# Editing a minibinder against a DUF3618 protein

Our target is a DUF3618 domain-containing protein from Sphingomonadales.

Target sequence: MATIAPDPQLDIREQLARIDKMQVEIQKTQADLAKVKLEVRFFPGTLLFQATLAAAALMTAGAAIAKFFG

Starting binder: SPRKAILRYAISPLTAMIKGTALVAKRASPALRRRARRELRRGRRILRRLRRLLEEEEEEEEDDEEEEEVIRVAQLGFQEVIRLGALIIKIAAN

Predicted complex (target, then binder):
Amino acid sequence: MATIAPDPQLDIREQLARIDKMQVEIQKTQADLAKVKLEVRFFPGTLLFQATLAAAALMTAGAAIAKFFG
Amino acid sequence: SPRKAILRYAISPLTAMIKGTALVAKRASPALRRRARRELRRGRRILRRLRRLLEEEEEEEEDDEEEEEVIRVAQLGFQEVIRLGALIIKIAAN
Repeated sequence: MATIAPDPQLDIREQLARIDKMQVEIQKTQADLAKVKLEVRFFPGTLLFQATLAAAALMTAGAAIAKFFG
Repeated sequence: SPRKAILRYAISPLTAMIKGTALVAKRASPALRRRARRELRRGRRILRRLRRLLEEEEEEEEDDEEEEEVIRVAQLGFQEVIRLGALIIKIAAN
């Protein structure tokens, strides 16, 4: 596959890179929330569960966007 | 502070998903475009609430009554990230 072919949607690649960064941030947030849940009563189990699902959804959606425009 | 962390952890992925949804919606079928526009309005509204709450937390006022709202709005934010993600995947699959 050509790795340097011009992409008429350079704007989309920049946004995909931002989504990639957000996916990394979500993984860090998920790990931090798991630690805080063990020590802080503010984090009900449902919030941690939803944050975990949100991180997975972000990762999956990011991959789908990359495939969609790639 | 755990309240600030919760708010920031909801704001970042919601922002990314709003941008991603707007991007793929341009190439979606008419039905999915209409659904995407509806979800984007909801997502942007939730994002505004999250940002407002974060600004209030940065004023060093940790009122007890706002703790319940922070958790509730953060849950809405994570739920919206999940909904937008499913929509993006559905658009990308078609």

Every structure and binding effect you meet here is computed, and none is measured at the bench.

## Along the binder's first and third helices

We begin with S12W and A92Q, made on the starting binder, our first template. Its Ser12 grazes target Glu25, while Ala92 rests against target Ala64 and Phe68. This pair comes out far behind in the prediction, with no reliable placement on the target. Both side chains grow, so crowding is plausible, but we cannot blame either alone.

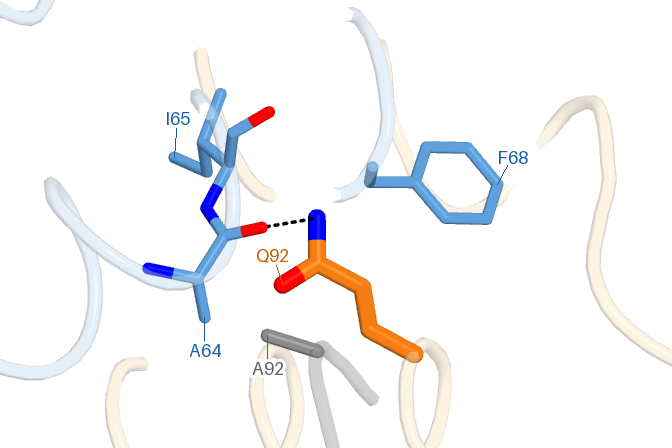
Binder edit A92Q, with the old side chain gray, the new one orange, and target Ala64, Ile65 and Phe68 blue. Only one of the repeated predictions is pictured each time, with dashes for its possible hydrogen bonds; the text counts only contacts that most of the models share.

Step two pairs L23I with V81A. Binder Leu23 touches target Phe69, and Val81 meets target Ala54. The modelled interaction gets weaker. The pose is uncertain, though moving one side chain's branch and shortening another could loosen the hydrophobic fit.

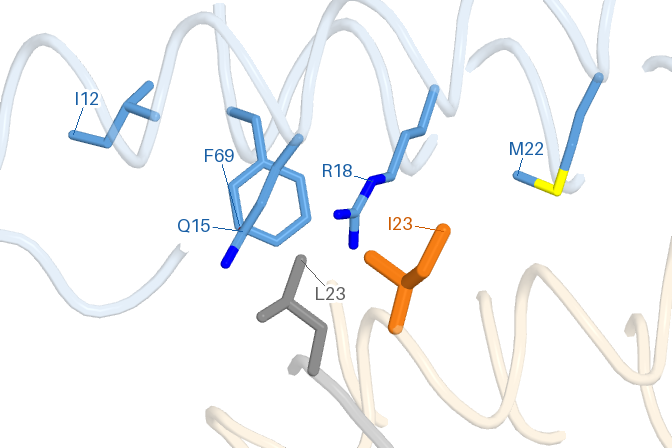
L23I beside target Ile12, Gln15, Arg18, Met22 and Phe69.

Now take P2R, Q75L and V81P. Binder Pro2 lies against target Phe42, Gln75 hydrogen-bonds to target Thr46 and touches Gln50, and Val81 covers target Ala54. The combination is predicted to impair binding. We get no trustworthy contacts, but proline within a helix removes a backbone hydrogen bond, making V81P one suspect.

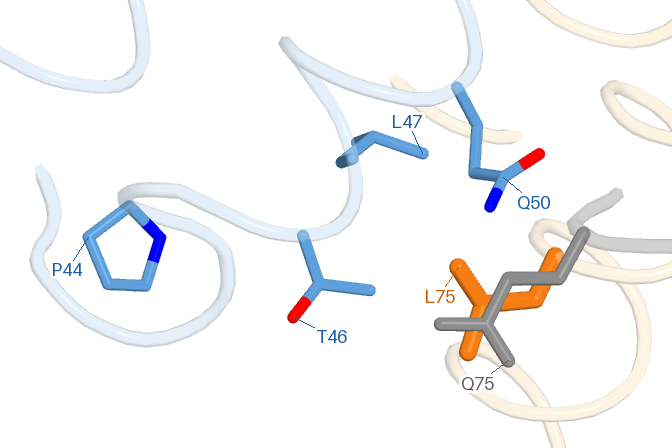
Q75L with target Pro44, Thr46, Leu47 and Gln50.

Step four combines L23I and R27Y. Both original residues lean on target Phe69, and binder Arg27 also reaches target Phe68. These edits are expected to reduce affinity. With the complex unresolved, we can only guess that a rigid ring fits less easily than a flexible arginine.

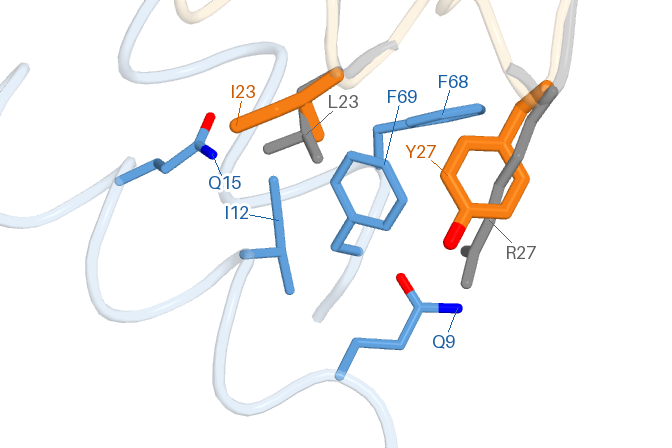
R27Y and L23I laid onto the template's pose, near target Gln9, Ile12, Gln15, Phe68 and Phe69.

What about R27Q with A92G? Binder Arg27 lies across target Phe68 and Phe69, and Ala92 against target Ala64 and Phe68. The variant comes out behind in the prediction, so the template stands. No convincing pose emerges; perhaps the smaller residues cover less of the aromatic patch, or glycine loosens the helix.

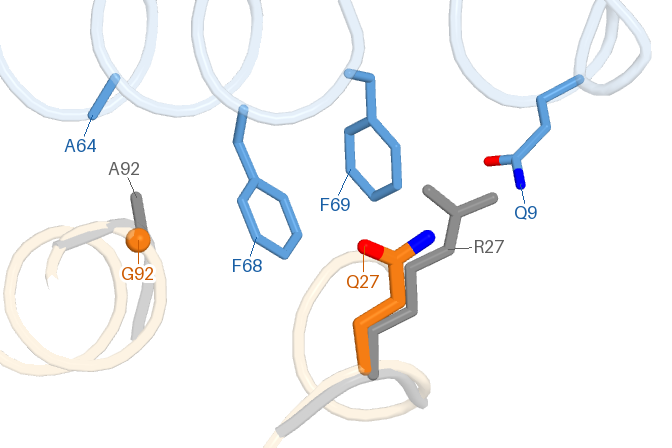
R27Q and A92G laid onto the template's pose, with target Gln9, Ala64, Phe68 and Phe69.

Step six brings Y9S, L23M and A74Q. Binder Tyr9 contacts target Asp32, Leu23 contacts target Phe69, and Ala74 just brushes target Leu47. Together they are predicted to impair binding. Losing tyrosine's broad ring may matter, although the placement is too doubtful to tell.

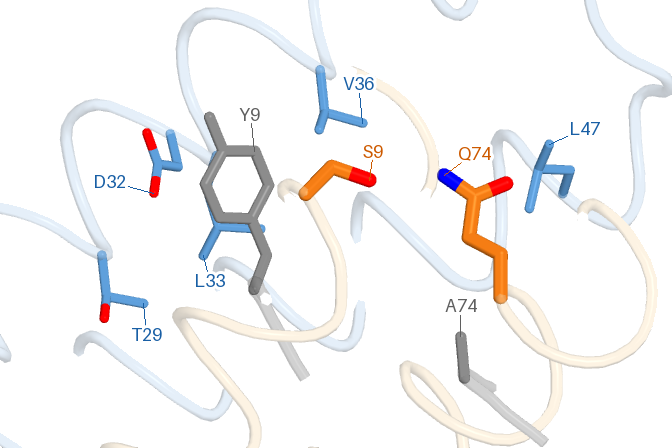
Y9S and A74Q among target Thr29, Asp32, Leu33, Val36 and Leu47.

## The target's loop and alanine-rich helix

Next come M17A, I71Q and I82Q. Binder Met17 sits against target Ala57, Leu58 and Ala61, Ile71 against target Pro44, and Ile82 against target Leu53 and Ala54. The modelled interaction gets stronger, and all three edits enter the template.

Gln82 keeps isoleucine's neighbors while hydrogen-bonding to the backbone and side chain of target Gln50. Gln71 still meets target Pro44, and Ala17 only skims target Leu58. Elsewhere, binder Ala74 settles onto target Leu47, while Gln75 loses its bond to target Thr46. Glutamine's ability to both pack and bond at position 82 is an attractive explanation, but the edits share the credit.

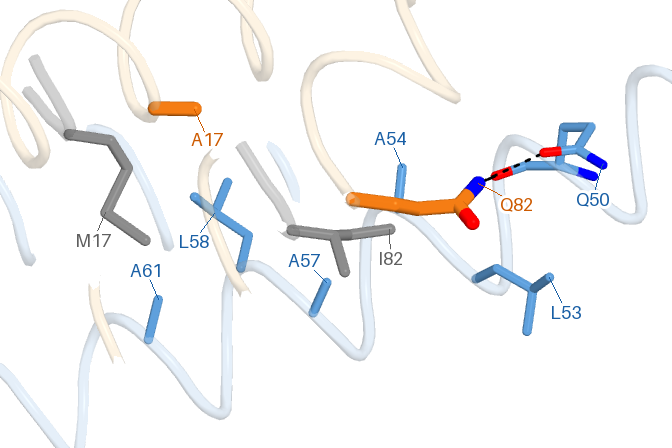
I82Q and M17A facing target Gln50, Leu53, Ala54, Ala57, Leu58 and Ala61.

Step eight makes A17I and Q71L, where binder Ala17 skims target Leu58 and Gln71 rests on target Pro44. Predicted binding is essentially unchanged, and we keep the template. Ile17 now presses on target Leu58 and Leu71 retains target Pro44, but binder Lys19 loses its salt bridge to target Glu25. Gains and losses may cancel.

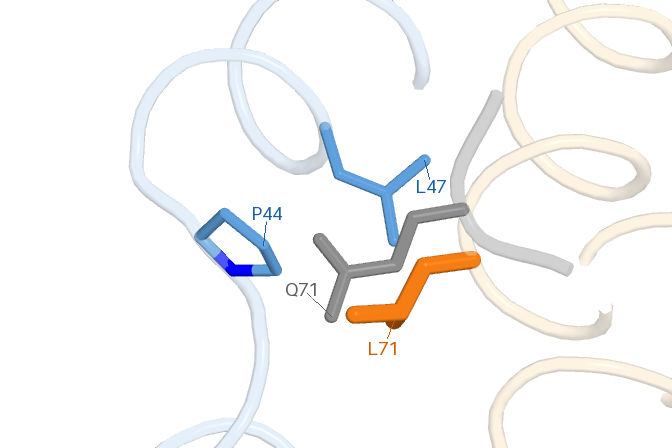
Q71L next to target Pro44 and Leu47.

Consider P2L with Q79E. Binder Pro2 touches target Phe42, and Gln79 hardly reaches target Gln50. This step is expected to reduce affinity. Leu2 moves over to target Phe43, while Glu79 remains peripheral. Those small shifts do not explain the result.

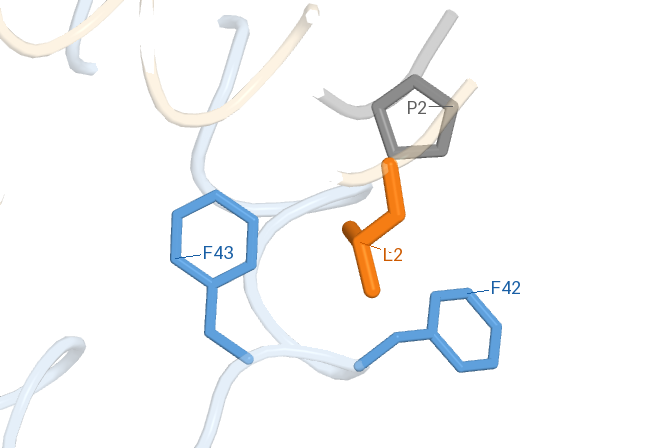
P2L alongside target Phe42 and Phe43.

## The target's aromatic patches and the surface between them

Step ten joins L23I and V81P. In this template, binder Leu23 nestles among target Arg18, Ile19 and Phe69, with Val81 on target Ala54. The modelled interaction gets much weaker, and the binder finds no dependable position. A distorted third helix would fit both appearances of V81P, though neither isolates it.

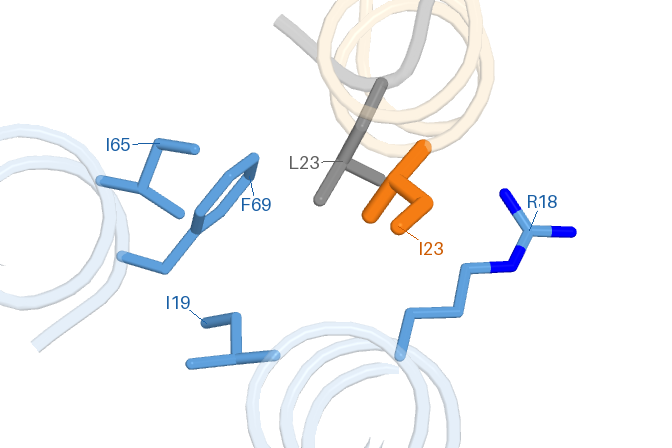
L23I laid onto the template's pose, among target Arg18, Ile19, Ile65 and Phe69.

Now we have A16Y, Q82F and A92D. Binder Ala16 faces target Leu58; Gln82 bonds to target Gln50 and touches Leu53 and Ala54; Ala92 meets target Ala64 and Phe68. The trio is predicted to impair binding severely. Lacking a credible pose, we fall back on chemistry: phenylalanine cannot supply glutamine's hydrogen bonds, tyrosine may be too bulky, and aspartate brings charge to a nonpolar patch.

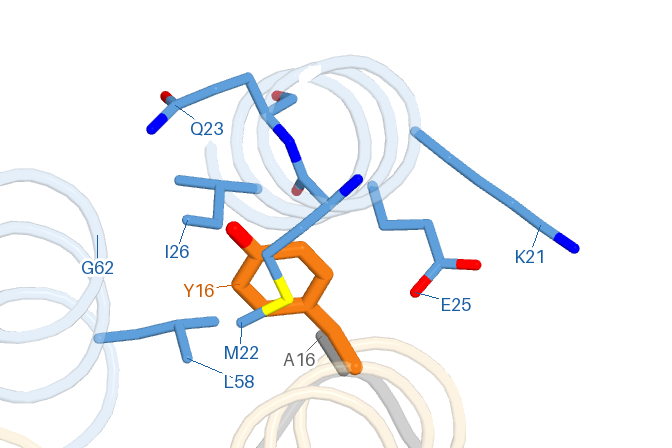
A16Y laid onto the template's pose, with target Lys21, Met22, Gln23, Glu25, Ile26, Leu58 and Gly62.

Step twelve is I6F, I88V and A92V. Binder Ile6 contacts target Phe43 and Leu47, Ile88 contacts target Ala61 and Ile65, and Ala92 contacts target Ala64 and Phe68. In the prediction, this variant comes out far behind. Its arrangement is uncertain, but every replacement is hydrophobic, which suggests that shape matters too.

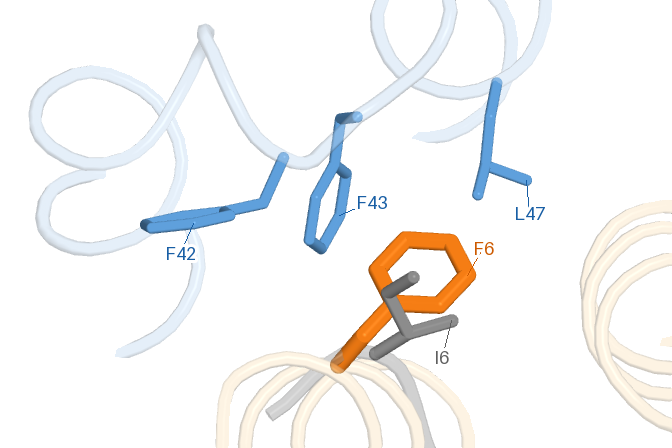
I6F laid onto the template's pose, beside target Phe42, Phe43 and Leu47.

How about Y9N, K19L and I88L? Binder Tyr9 spreads over target Asp32, Lys35, Val36 and Phe43, Lys19 pairs with target Glu25, and Ile88 rests on target Ala61 and Ile65. The edits are expected to reduce affinity. We cannot trust the new contacts, but removing both an aromatic surface and a complementary charge is a plausible cost.

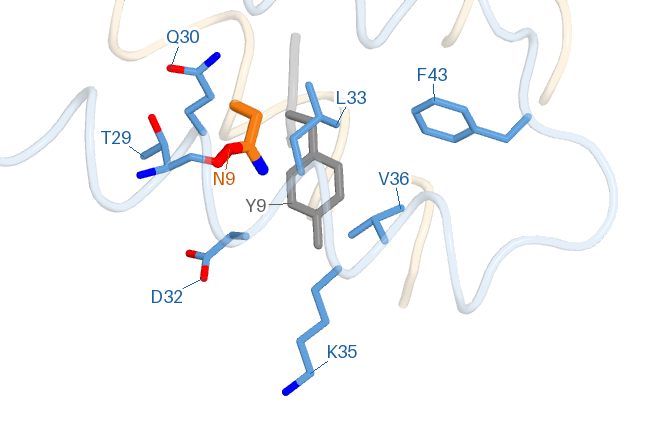
Y9N with target Thr29, Gln30, Asp32, Leu33, Lys35, Val36 and Phe43.

Step fourteen makes L23V and A92I. Binder Leu23 adjoins target Arg18, Ile19 and Phe69, and Ala92 adjoins target Ala64 and Phe68. The modelled interaction weakens. Ile92 adds a contact with target Ile65, but Val23 has no lasting partner, and binder Val24 and Arg27 both leave target Phe68. Valine may be too short, while the larger Ile92 may prop the surfaces apart.

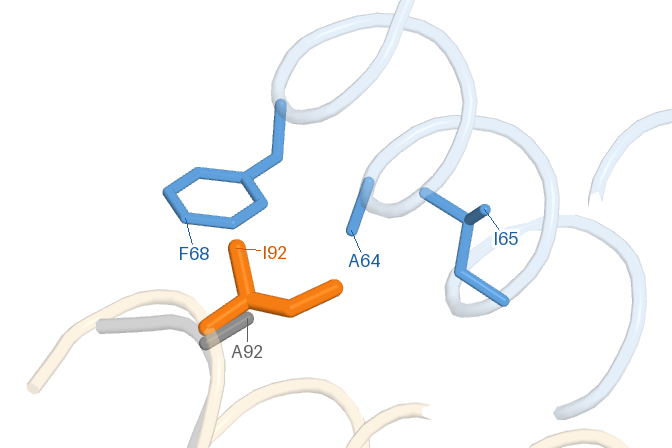
A92I against target Ala64, Ile65 and Phe68.

Then come Y9Q, A16N and I88V. Binder Tyr9 covers target Asp32, Lys35, Val36 and Phe43, Ala16 touches target Leu58, and Ile88 touches target Ala61 and Ile65. Predicted affinity drops sharply, with no well-defined complex. Each edit could erode nonpolar packing, so the losses may accumulate.

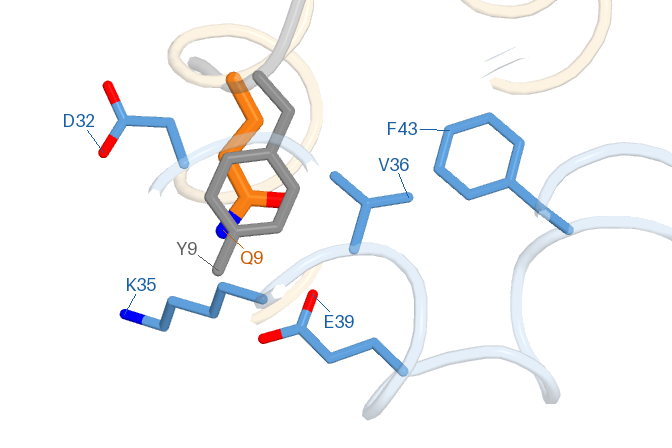
Y9Q near target Asp32, Lys35, Val36, Glu39 and Phe43.

## The middle of the interface and its edges

Step sixteen pairs P13L with I89E. Binder Pro13 touches target Thr29, and Ile89 lies on target Thr60 and Ala61. This design comes out far ahead in the prediction and becomes the template.

Leu13 keeps target Thr29 and also reaches Ala54, Ala55 and Leu58, bridging two target helices. Glu89 retains only target Thr60. The start of the binder's first helix shifts too: Pro2 trades target Phe42 for Phe43, Ile6 trades target Leu47 for Val40, and Ala5 gains target Glu39. Binder Ser12 gives up a hydrogen bond to target Thr29. Leucine probably fills a hydrophobic gap while relieving a proline's strain on the helix, although we cannot separate its contribution from glutamate's.

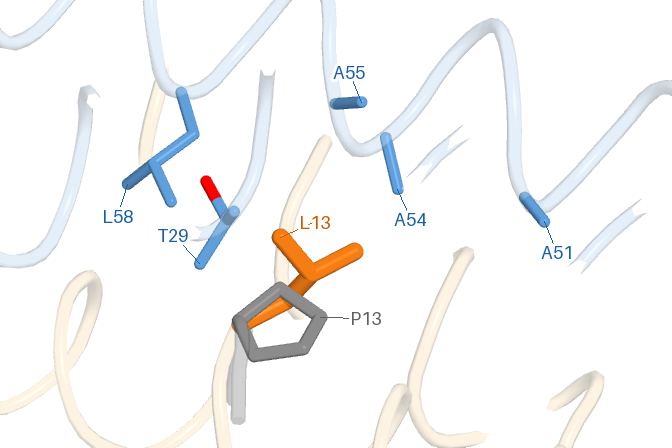
P13L among target Thr29, Ala51, Ala54, Ala55 and Leu58.

From here we take E67R and E89S. Binder Glu67 grazes target Phe43, and Glu89 rests on target Thr60. The pair is expected to reduce affinity greatly. Arg67 only brushes target Phe42 and Phe43, and Ser89 only brushes target Thr60, Ala61 and Ala64, while binder Gln82 gains a bond to the backbone of target Gln50. Thinner packing or the shift toward positive charge may contribute, but the contacts hardly explain so large an effect.

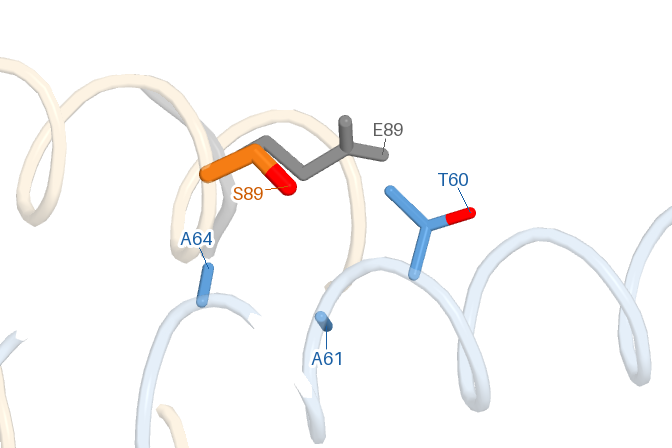
E89S beside target Thr60, Ala61 and Ala64.

Step eighteen introduces P2D and A16E. Binder Pro2 now sits on target Val40 and Phe43, with Ala16 on target Leu58. The variant comes out behind in the prediction. Asp2 keeps the same neighbors, but Glu16 presses close to target Glu25, which loses its salt bridge to binder Lys19. Repulsion between the two glutamates is a likely contributor.

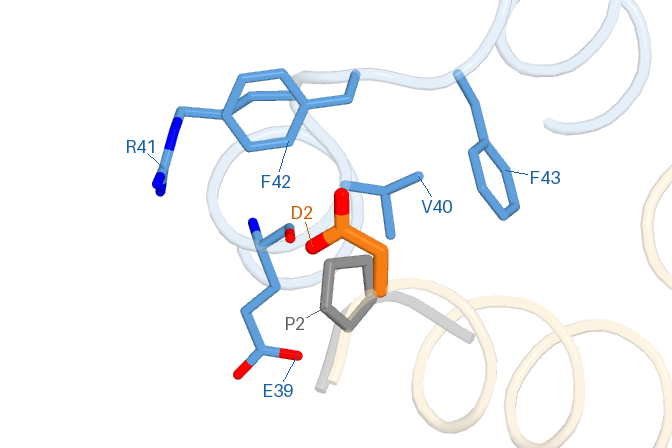
P2D with target Glu39, Val40, Arg41, Phe42 and Phe43.

Now consider A16P, Q71H and E89M. Binder Ala16 meets target Leu58, Gln71 meets target Phe43, Pro44 and Leu47, and Glu89 meets target Thr60. The modelled interaction gets far weaker, and the template stays. Pro16 makes only glancing contacts, His71 loses target Phe43, and Met89 keeps target Thr60. Binder Tyr9 also loses its hydrogen bond to the backbone of target Thr29, so the proline may be disturbing the first helix.

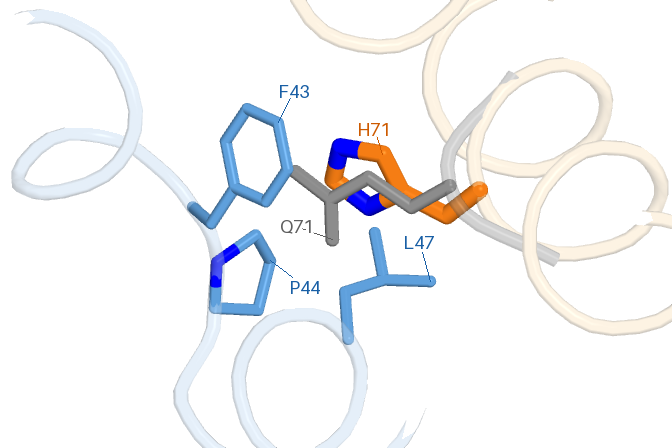
Q71H against target Phe43, Pro44 and Leu47.

## The whole interface

The best design is the one from step sixteen. It carries P13L, M17A, I71Q, I82Q and I89E, which together are expected to enhance affinity greatly over the start.

Final binder: SPRKAILRYAISLLTAAIKGTALVAKRASPALRRRARRELRRGRRILRRLRRLLEEEEEEEEDDEEEEEVQRVAQLGFQEVQRLGALIEKIAAN

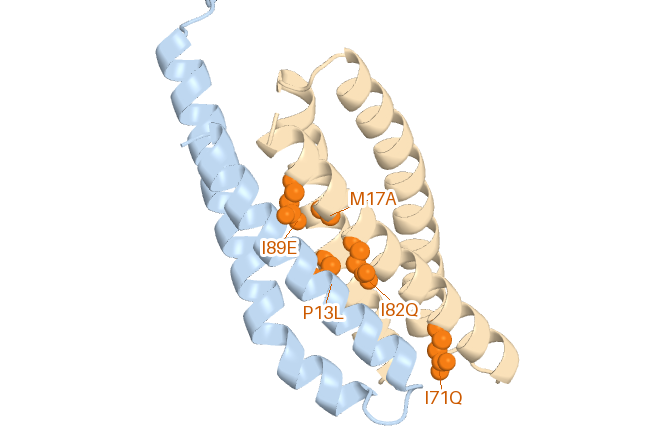
The final complex, with the target pale blue, the binder pale orange, and side chains that differ from the start as orange spheres.

So what does this target want? Because the edits always come in groups, each preference is an inference. On the binder's first helix, the predictions favor an aromatic Tyr9 that packs around target Asp32 and bonds to the backbone of Thr29, a hydrophobic Leu13 between the target helices, and a small Ala16 beside target Leu58. They also favor a positive Lys19 opposite target Glu25, with Pro2 and Ile6 covering target Val40 and Phe43, and Leu23, Val24 and Arg27 covering the patch formed by target Phe68 and Phe69.

On the binder's third helix, they favor nonpolar Val81 and Ile88 and a compact Ala92 along the target's alanine-rich surface. Binder Phe78 packs broadly there too, though no edit tests it. Polar side chains have a place: Gln82 bonds to target Gln50, Gln71 lies on the target's loop, and Glu89 sits by target Thr60. Extra hydrophobic bulk at binder positions 17 and 71 together brings no predicted gain.

The predictions argue against new prolines within the helices, an acid at binder position 16 beside target Glu25, and replacing the ring at position 9 with a smaller polar group. Even conservative swaps deserve caution: every variant that alters binder Leu23, Ile88 or Ala92 comes out behind in the prediction.